# Antibody swaps against a Sinorhizobium DUF6950 family protein

The target, a DUF6950 family protein from Sinorhizobium, or possibly one domain of it: MRETLAQFIAANSAMPWTPGGAVDCCLALAEWAIWLGYPDPAAHLRGAYEPGQGQLDILARYGGALPLVASCAAAIGGRPVAVPEIGNIGVVGSARNPLRQFGVIHDGHSWLTRTPTGWTTVSAKALGIWKI

The starting antibody Fv, numbered sequentially along each chain: VH: QVQLQHSGGGLEQPGGSLRISCAASGFDFSNSQMSWVRQAPGKGLQWVSTIKGRGGTTHYADSVRGRFTVSRDTSKNMVYLQMNSLRVEDTALYYCVKLDIFDDFWGQGTLVTVSS VL: DIQMTQSPATLSVSPGETVTLSCRASQSLYDFFAWYRHKAGQAPMILVSGANLLDSGAPARFSGSGYGTEFTLTITSLQSEDFAVYYCLQILADPYTFGQGTKVEVK

This is the structural model for those sequences.
Amino acid sequence: MRETLAQFIAANSAMPWTPGGAVDCCLALAEWAIWLGYPDPAAHLRGAYEPGQGQLDILARYGGALPLVASCAAAIGGRPVAVPEIGNIGVVGSARNPLRQFGVIHDGHSWLTRTPTGWTTVSAKALGIWKI
Amino acid sequence: QVQLQHSGGGLEQPGGSLRISCAASGFDFSNSQMSWVRQAPGKGLQWVSTIKGRGGTTHYADSVRGRFTVSRDTSKNMVYLQMNSLRVEDTALYYCVKLDIFDDFWGQGTLVTVSS
Amino acid sequence: DIQMTQSPATLSVSPGETVTLSCRASQSLYDFFAWYRHKAGQAPMILVSGANLLDSGAPARFSGSGYGTEFTLTITSLQSEDFAVYYCLQILADPYTFGQGTKVEVK
Repeated sequence: MRETLAQFIAANSAMPWTPGGAVDCCLALAEWAIWLGYPDPAAHLRGAYEPGQGQLDILARYGGALPLVASCAAAIGGRPVAVPEIGNIGVVGSARNPLRQFGVIHDGHSWLTRTPTGWTTVSAKALGIWKI
Repeated sequence: QVQLQHSGGGLEQPGGSLRISCAASGFDFSNSQMSWVRQAPGKGLQWVSTIKGRGGTTHYADSVRGRFTVSRDTSKNMVYLQMNSLRVEDTALYYCVKLDIFDDFWGQGTLVTVSS
Repeated sequence: DIQMTQSPATLSVSPGETVTLSCRASQSLYDFFAWYRHKAGQAPMILVSGANLLDSGAPARFSGSGYGTEFTLTITSLQSEDFAVYYCLQILADPYTFGQGTKVEVK
């Protein structure tokens, strides 16, 4: 798992970031699922929105990043867990603004999130965790 | 709950040195980036420096590079700003800030005054 | 470094008015953008994160919009505590940078 995740992070960090925003950090989790051999759990979202307002409409439709990621995790048989392990996917949220939620992958020590410049560590409240 | 407690500050002469400190609690300090932001009297907010989490890099505004050093002590949950070769222009209220893409939390600030 | 340019520099308005502040970035930020209100003698207060997400501690009369290089903050029914300086902030790339500020003052 550790070597597989490291290879994914290296490969995915080289990919362009488009069209950005909270939905795109959740799509990075779908890329991880594809890397592990699952069917694309987010196929219905690709090309389905415009940057800016379109991504906000997707988030509003699902009620935020947490329900969106939970829906995608369930579609590939992901199992909710309480304690994160390496390779687990999750959603973390702002301590002050819970509507600011991001998709994350656990590296065994920290949560990682995809930003336009690559993957970075983050510290925030875990709102949901899935083993896939 | 997040707390950022300032210490240090005070009056110094041009060319002098001062260290200001920030004690952090209520979050995963070792993985968090920490920043110093200042406001000089009658001026806007200015980013001063950032230290990244997990042995990450340090970054500085051009106006302080080579004179200021940001550091952390993970065992004590402390962030430091060592200010050398102080100038009158460094007179400001200095904030310790947990500032990232998810959250921001600001300390109360500590005043640094540099005058003859 | 990413340059952040706010307009107007100063805005003179009466209480109860609706105002819109602008911030332009020198490159696309996507939504890695925040608005702050800064009242003298207090720490800066975040109003909006992610370009359009109202902070839970911010009054409902504030709203943000924008994506990429152009962002706005709207304040409806301006209150006495809203006469302050407003800053935009980019958090996409180090070093993080503030705009120069917009001062909102009583007409």

Every structure and binding effect here is a computed estimate, and none has been measured.

## Candidate 1

How would you characterise the effect of light Ser49Ala together with light Leu92Phe? Predicted binding is severely impaired against the starting design, which is kept.

Light Ser49, in the framework, hydrogen-bonds to target Arg100, while light Leu92 in CDR-L3 rests on target Pro116. After the swaps, the complex cannot be placed reliably. The missing hydroxyl, the bulkier ring or both could be responsible.

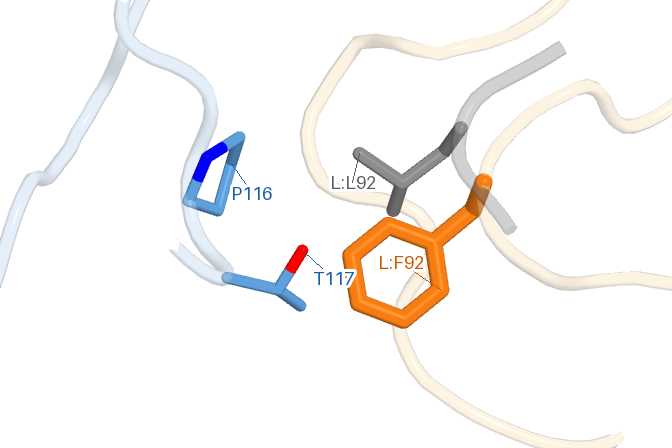
Light Leu92Phe near target Pro116 and Thr117, with the old side chain gray, the new one orange and target residues blue. Here and below, any dashes link polar atoms that lie close in one sampled model; the description keeps to bonds found in a majority of the models.

## Candidate 2

Is light Ala51Ile good or bad for binding? Good, the prediction says, and this becomes the best design so far.

In CDR-L2, alanine makes no lasting contact with the target. Isoleucine reaches target Gly52 and the helix residue Leu56, probably covering a nonpolar patch that a methyl group leaves exposed.

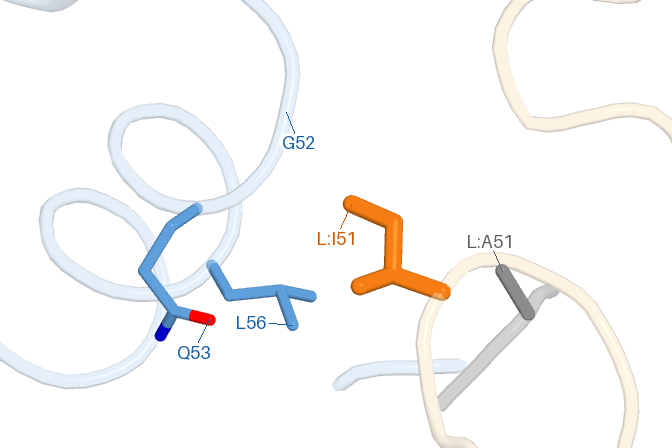
Light Ala51Ile with target Gly52, Gln53 and Leu56.

## Candidate 3

Will light Leu53Phe let the binder engage the target more strongly? Yes, more strongly in the model, and the swap is carried forward.

This CDR-L2 leucine lies against target Leu99 and Arg100. Phenylalanine keeps those partners and adds target Leu56 and Asn97, suggesting that its broad ring bridges helix and loop better. Heavy Phe102 also settles against target Arg100, and heavy Asp103 engages target Ser94 and the Ala95 backbone.

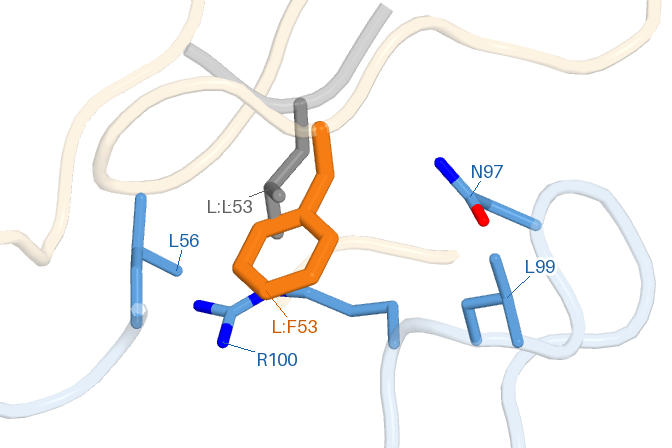
Light Leu53Phe with target Leu56, Asn97, Leu99 and Arg100.

## Candidate 4

Could heavy Asp100His cost the binder some of its grip? No, the predicted grip tightens, and histidine joins the best design so far.

The CDR-H3 aspartate touches target Val122 and Ser123, hydrogen-bonding to the latter's backbone. Histidine moves along to a target strand, lying against Thr120 and hydrogen-bonding to it and to the Thr121 backbone. A ring that both packs and bonds seems to suit this strand, even though heavy Phe105 loses touch with target Arg96.

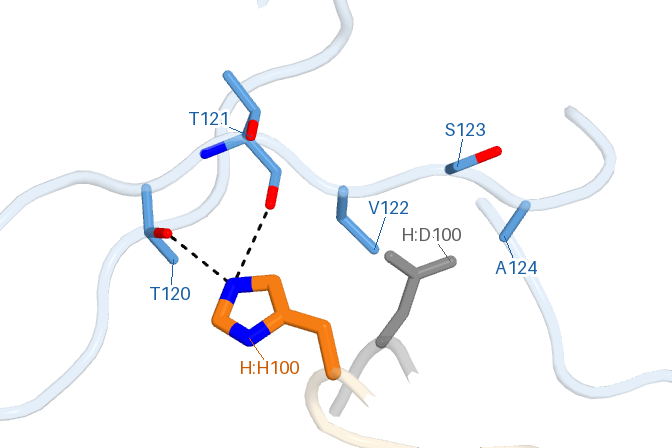
Heavy Asp100His beside target Thr120 through Ala124.

## Candidate 5

Does light Asp55Ser raise binding? It doesn't; it sharply lowers predicted binding, so aspartate stays.

Light Asp55, in CDR-L2, nestles against target Arg96 and forms a salt bridge with it. Short, uncharged serine holds no steady contact, and heavy His100 also loses its hold on target Thr120 and Thr121. The charge pair may help position the wider interface.

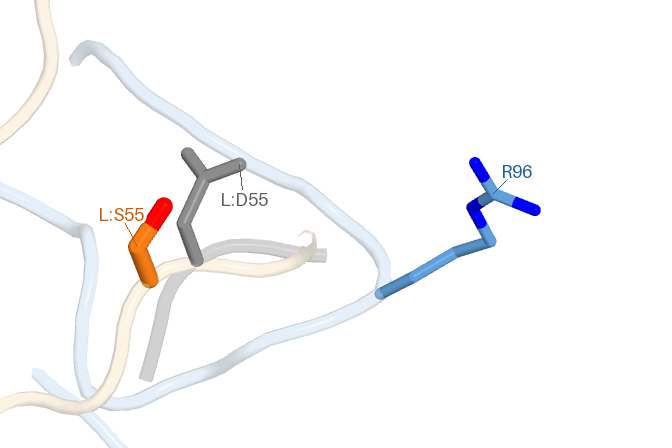
Light Asp55Ser with target Arg96.

## Candidate 6

Would light Phe53Leu be likely to compromise the binder's hold? Yes, the modelled hold weakens, and phenylalanine remains.

The restored leucine still meets target Leu56, Leu99 and Arg100, and its backbone hydrogen-bonds to Arg100, but it misses Asn97. Heavy Phe102 also slips off target Gly93, Ser94 and Ala124. The ring appears to fill this space more fully.

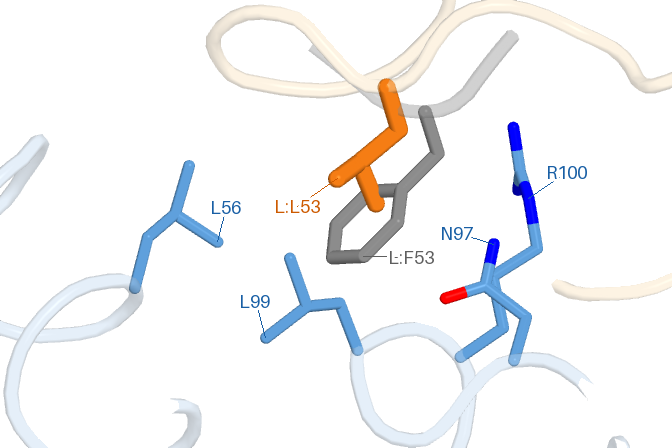
Light Phe53Leu with target Leu56, Asn97, Leu99 and Arg100.

## Candidate 7

What is the binding outcome of heavy Ser32Ile? Binding is predicted to be impaired, and the swap is dropped.

Serine in CDR-H1 hydrogen-bonds to target Ser123. Isoleucine merely leans on that residue, presumably a poor trade beside a hydroxyl group. At target Arg96, heavy Phe105 gains contact while heavy Asp103 loses it.

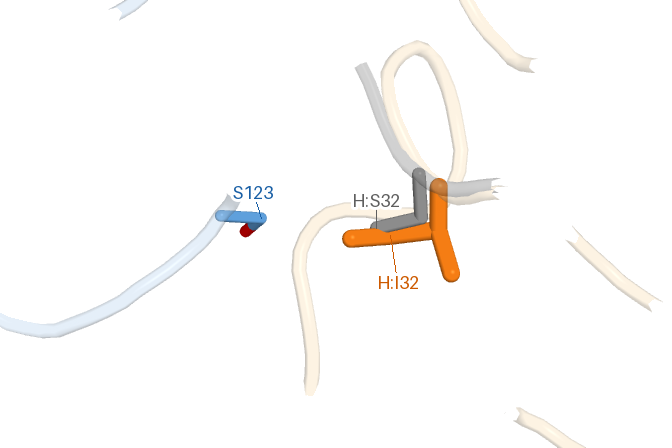
Heavy Ser32Ile with target Ser123.

## Candidate 8

Good or bad for binding: light Asp55Tyr? Very bad by prediction, leaving the best design so far unchanged.

Tyrosine gives up the salt bridge to target Arg96 and only grazes target Arg100. Light Ser49 also loses its bond to Arg100, and light Ile51 parts from target Gln55. Since small serine and large tyrosine both fare poorly, the missing negative charge is the likeliest common cause.

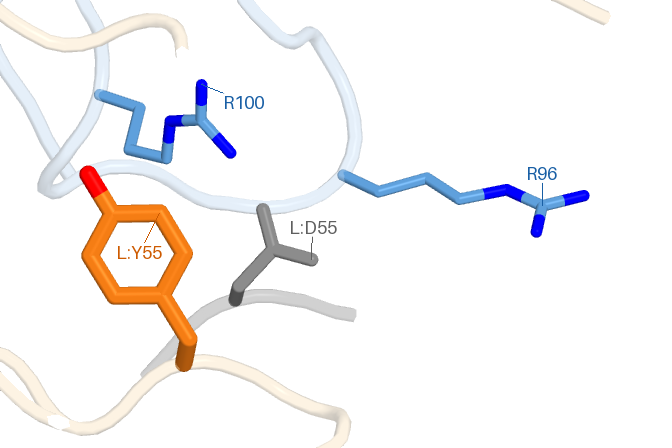
Light Asp55Tyr with target Arg96 and Arg100.

## Candidate 9

Will heavy Phe102Leu make the binder engage more strongly? No, about as strongly in the model, so the swap is not kept.

Both CDR-H3 side chains sit against target Gly93, Ser94, Arg100 and Phe102. Leucine lets go of target Val122 and Ala124 but picks up target Val92. Hydrophobic bulk seems to matter more here than aromatic character.

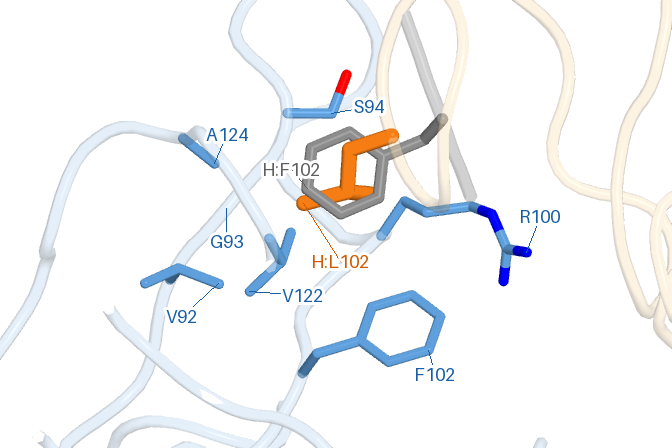
Heavy Phe102Leu among target Val92, Gly93, Ser94, Arg100, Phe102, Val122 and Ala124.

## Candidate 10

Could heavy Asp28Ser with light Ser49Glu loosen the grip? No, the computed grip stays much as before, and neither swap is adopted.

Heavy position 28, in CDR-H1, only brushes target Ser123 with either residue. Light Glu49 replaces serine's hydrogen bond to target Arg100 with a salt bridge, while light Ile51 loses target Gln55. One polar link may simply stand in for another, although the paired swaps could mask each other's effects.

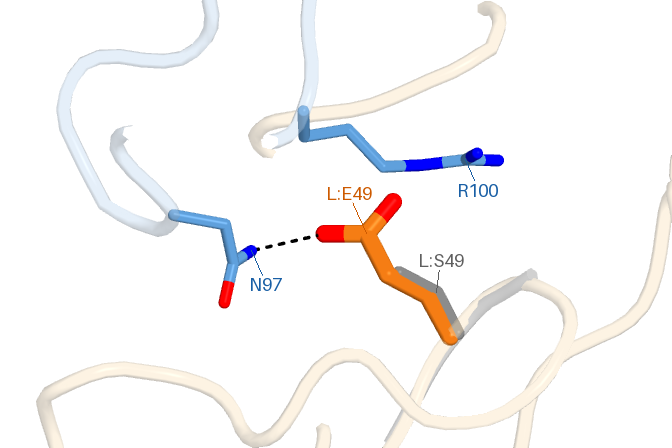
Light Ser49Glu with target Asn97 and Arg100.

## Candidate 11

Can you say whether light Ser56Gln raises binding? It doesn't; predicted binding is roughly flat, and serine stays.

Both CDR-L2 residues rest against target Arg96 and bond to it backbone to backbone, which may explain the tolerance. Serine's extra side-chain bond to that backbone disappears, as does the backbone bond from heavy Asp104 to Arg96. New Arg96 contacts from heavy Asp103 and Phe105 may compensate.

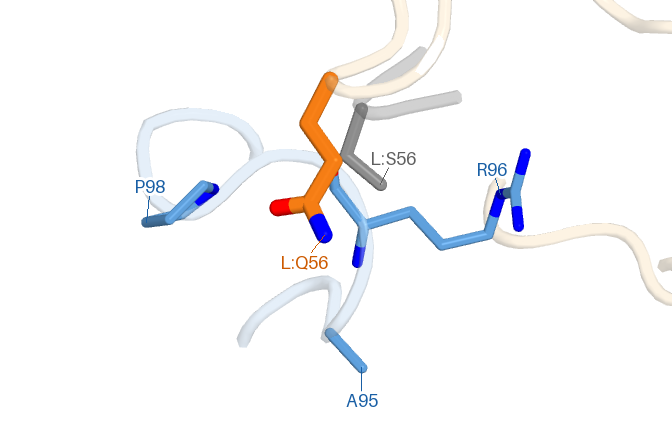
Light Ser56Gln with target Ala95, Arg96 and Pro98.

## Candidate 12

Would light Ser49Arg compromise the hold on the target? Yes, heavily according to the prediction, and the swap is discarded.

In place of serine's hydrogen bond, arginine puts a positive charge beside target Arg100. Heavy Phe102 and Asp103 both lose contact with target Ser94. Repulsion is a plausible cause, given that glutamate is tolerated here in candidate 10.

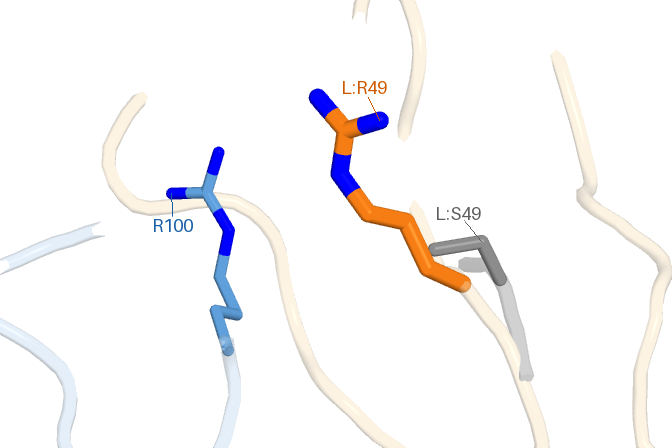
Light Ser49Arg with target Arg100.

## Candidate 13

How would you describe the effect of heavy Lys98Gln? Modelled binding is impaired, so lysine is retained.

At the base of CDR-H3, lysine only skims target Ser123, and glutamine has no persistent target contact. Heavy Asn31 even gains contact with target Ser110. These contacts do not explain the decline.

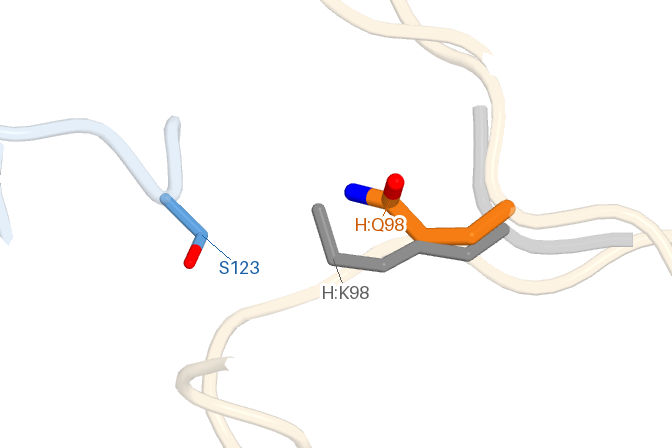
Heavy Lys98Gln with target Ser123.

## Candidate 14

Are heavy Gly53Pro and light Phe33Tyr together good or bad for binding? Good, as predicted, and both enter the best design so far.

In CDR-H2, glycine hardly reaches target Thr121, whereas proline sits against it and may stiffen the loop. Light position 33, in CDR-L1, makes no steady target contact either way. Heavy Asn31 trades its hydrogen bond to target Ser110 for packing, and light Ile51 loses target Gln55. Proline supplies a visible new contact, but neither swap is tested alone, so neither can take the credit.

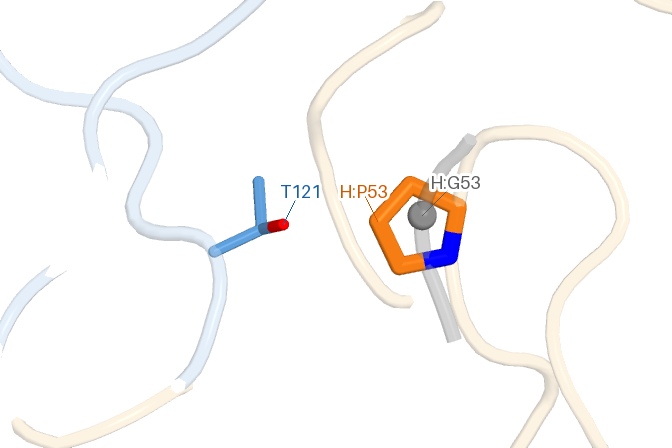
Heavy Gly53Pro with target Thr121.

## Candidate 15

Will light Phe53Leu, in this updated design, engage the target more strongly? No, less strongly in the prediction, so phenylalanine stays.

Leucine keeps only target Leu99, giving up Leu56, Asn97 and Arg100. Heavy Phe102 gains a backbone bond to target Arg100, but both it and heavy Asp103 leave target Ser94. Again, the ring seems to span the site better.

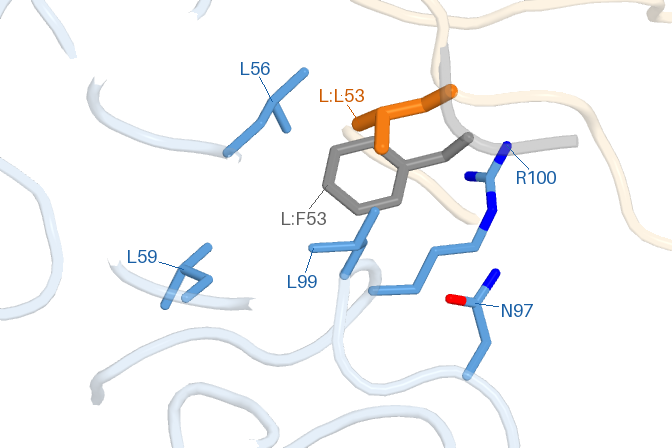
Light Phe53Leu with target Leu56, Leu59, Asn97, Leu99 and Arg100.

## The final design

Candidate 14 is the best overall, carrying heavy Gly53Pro and Asp100His with light Phe33Tyr, Ala51Ile and Leu53Phe. It is predicted to bind far better than the start, with a confidently modelled interface.

Its sequence: VH: QVQLQHSGGGLEQPGGSLRISCAASGFDFSNSQMSWVRQAPGKGLQWVSTIKPRGGTTHYADSVRGRFTVSRDTSKNMVYLQMNSLRVEDTALYYCVKLHIFDDFWGQGTLVTVSS VL: DIQMTQSPATLSVSPGETVTLSCRASQSLYDFYAWYRHKAGQAPMILVSGINFLDSGAPARFSGSGYGTEFTLTITSLQSEDFAVYYCLQILADPYTFGQGTKVEVK

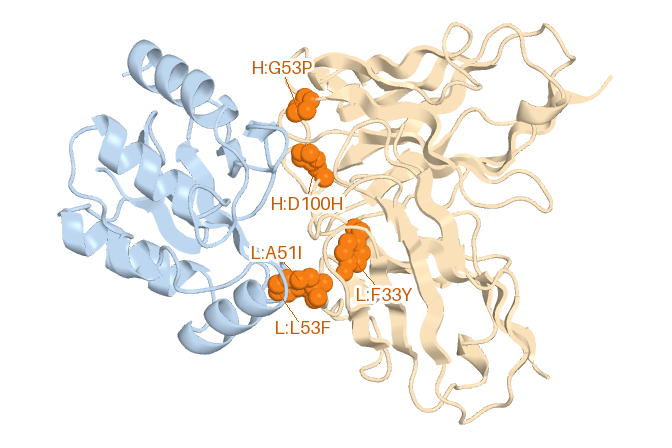
The final complex, with the target pale blue, the binder pale orange and side chains that differ from the start as orange spheres.

## What this target wants

The predictions favor acidic or polar partners for the target's loop arginines. Light Asp55 and heavy Asp104 pair with target Arg96, while light position 49 meets target Arg100 with serine or, apparently, glutamate.

They also favor nonpolar bulk nearby: isoleucine at light 51 against target Gly52 and Leu56, an aromatic ring at light 53 reaching from target Leu56 to Arg100, and phenylalanine or leucine at heavy 102. Light Tyr30, Phe32 and Leu92 cover the patch around target Pro116, though none is varied alone.

Along target Thr120 to Ser123, hydrogen-bonding side chains are preferred, with histidine at heavy 100 and serine at heavy 32. Heavy Pro53 adds packing there and is supported only alongside light Tyr33.

The predictions argue against removing the charge at light 55, putting a positive charge at light 49, shrinking light Phe53 to leucine or making heavy Ser32 hydrophobic. They also discourage combining light Ser49Ala with Leu92Phe, and replacing heavy Lys98 with glutamine despite its slight contact with the target.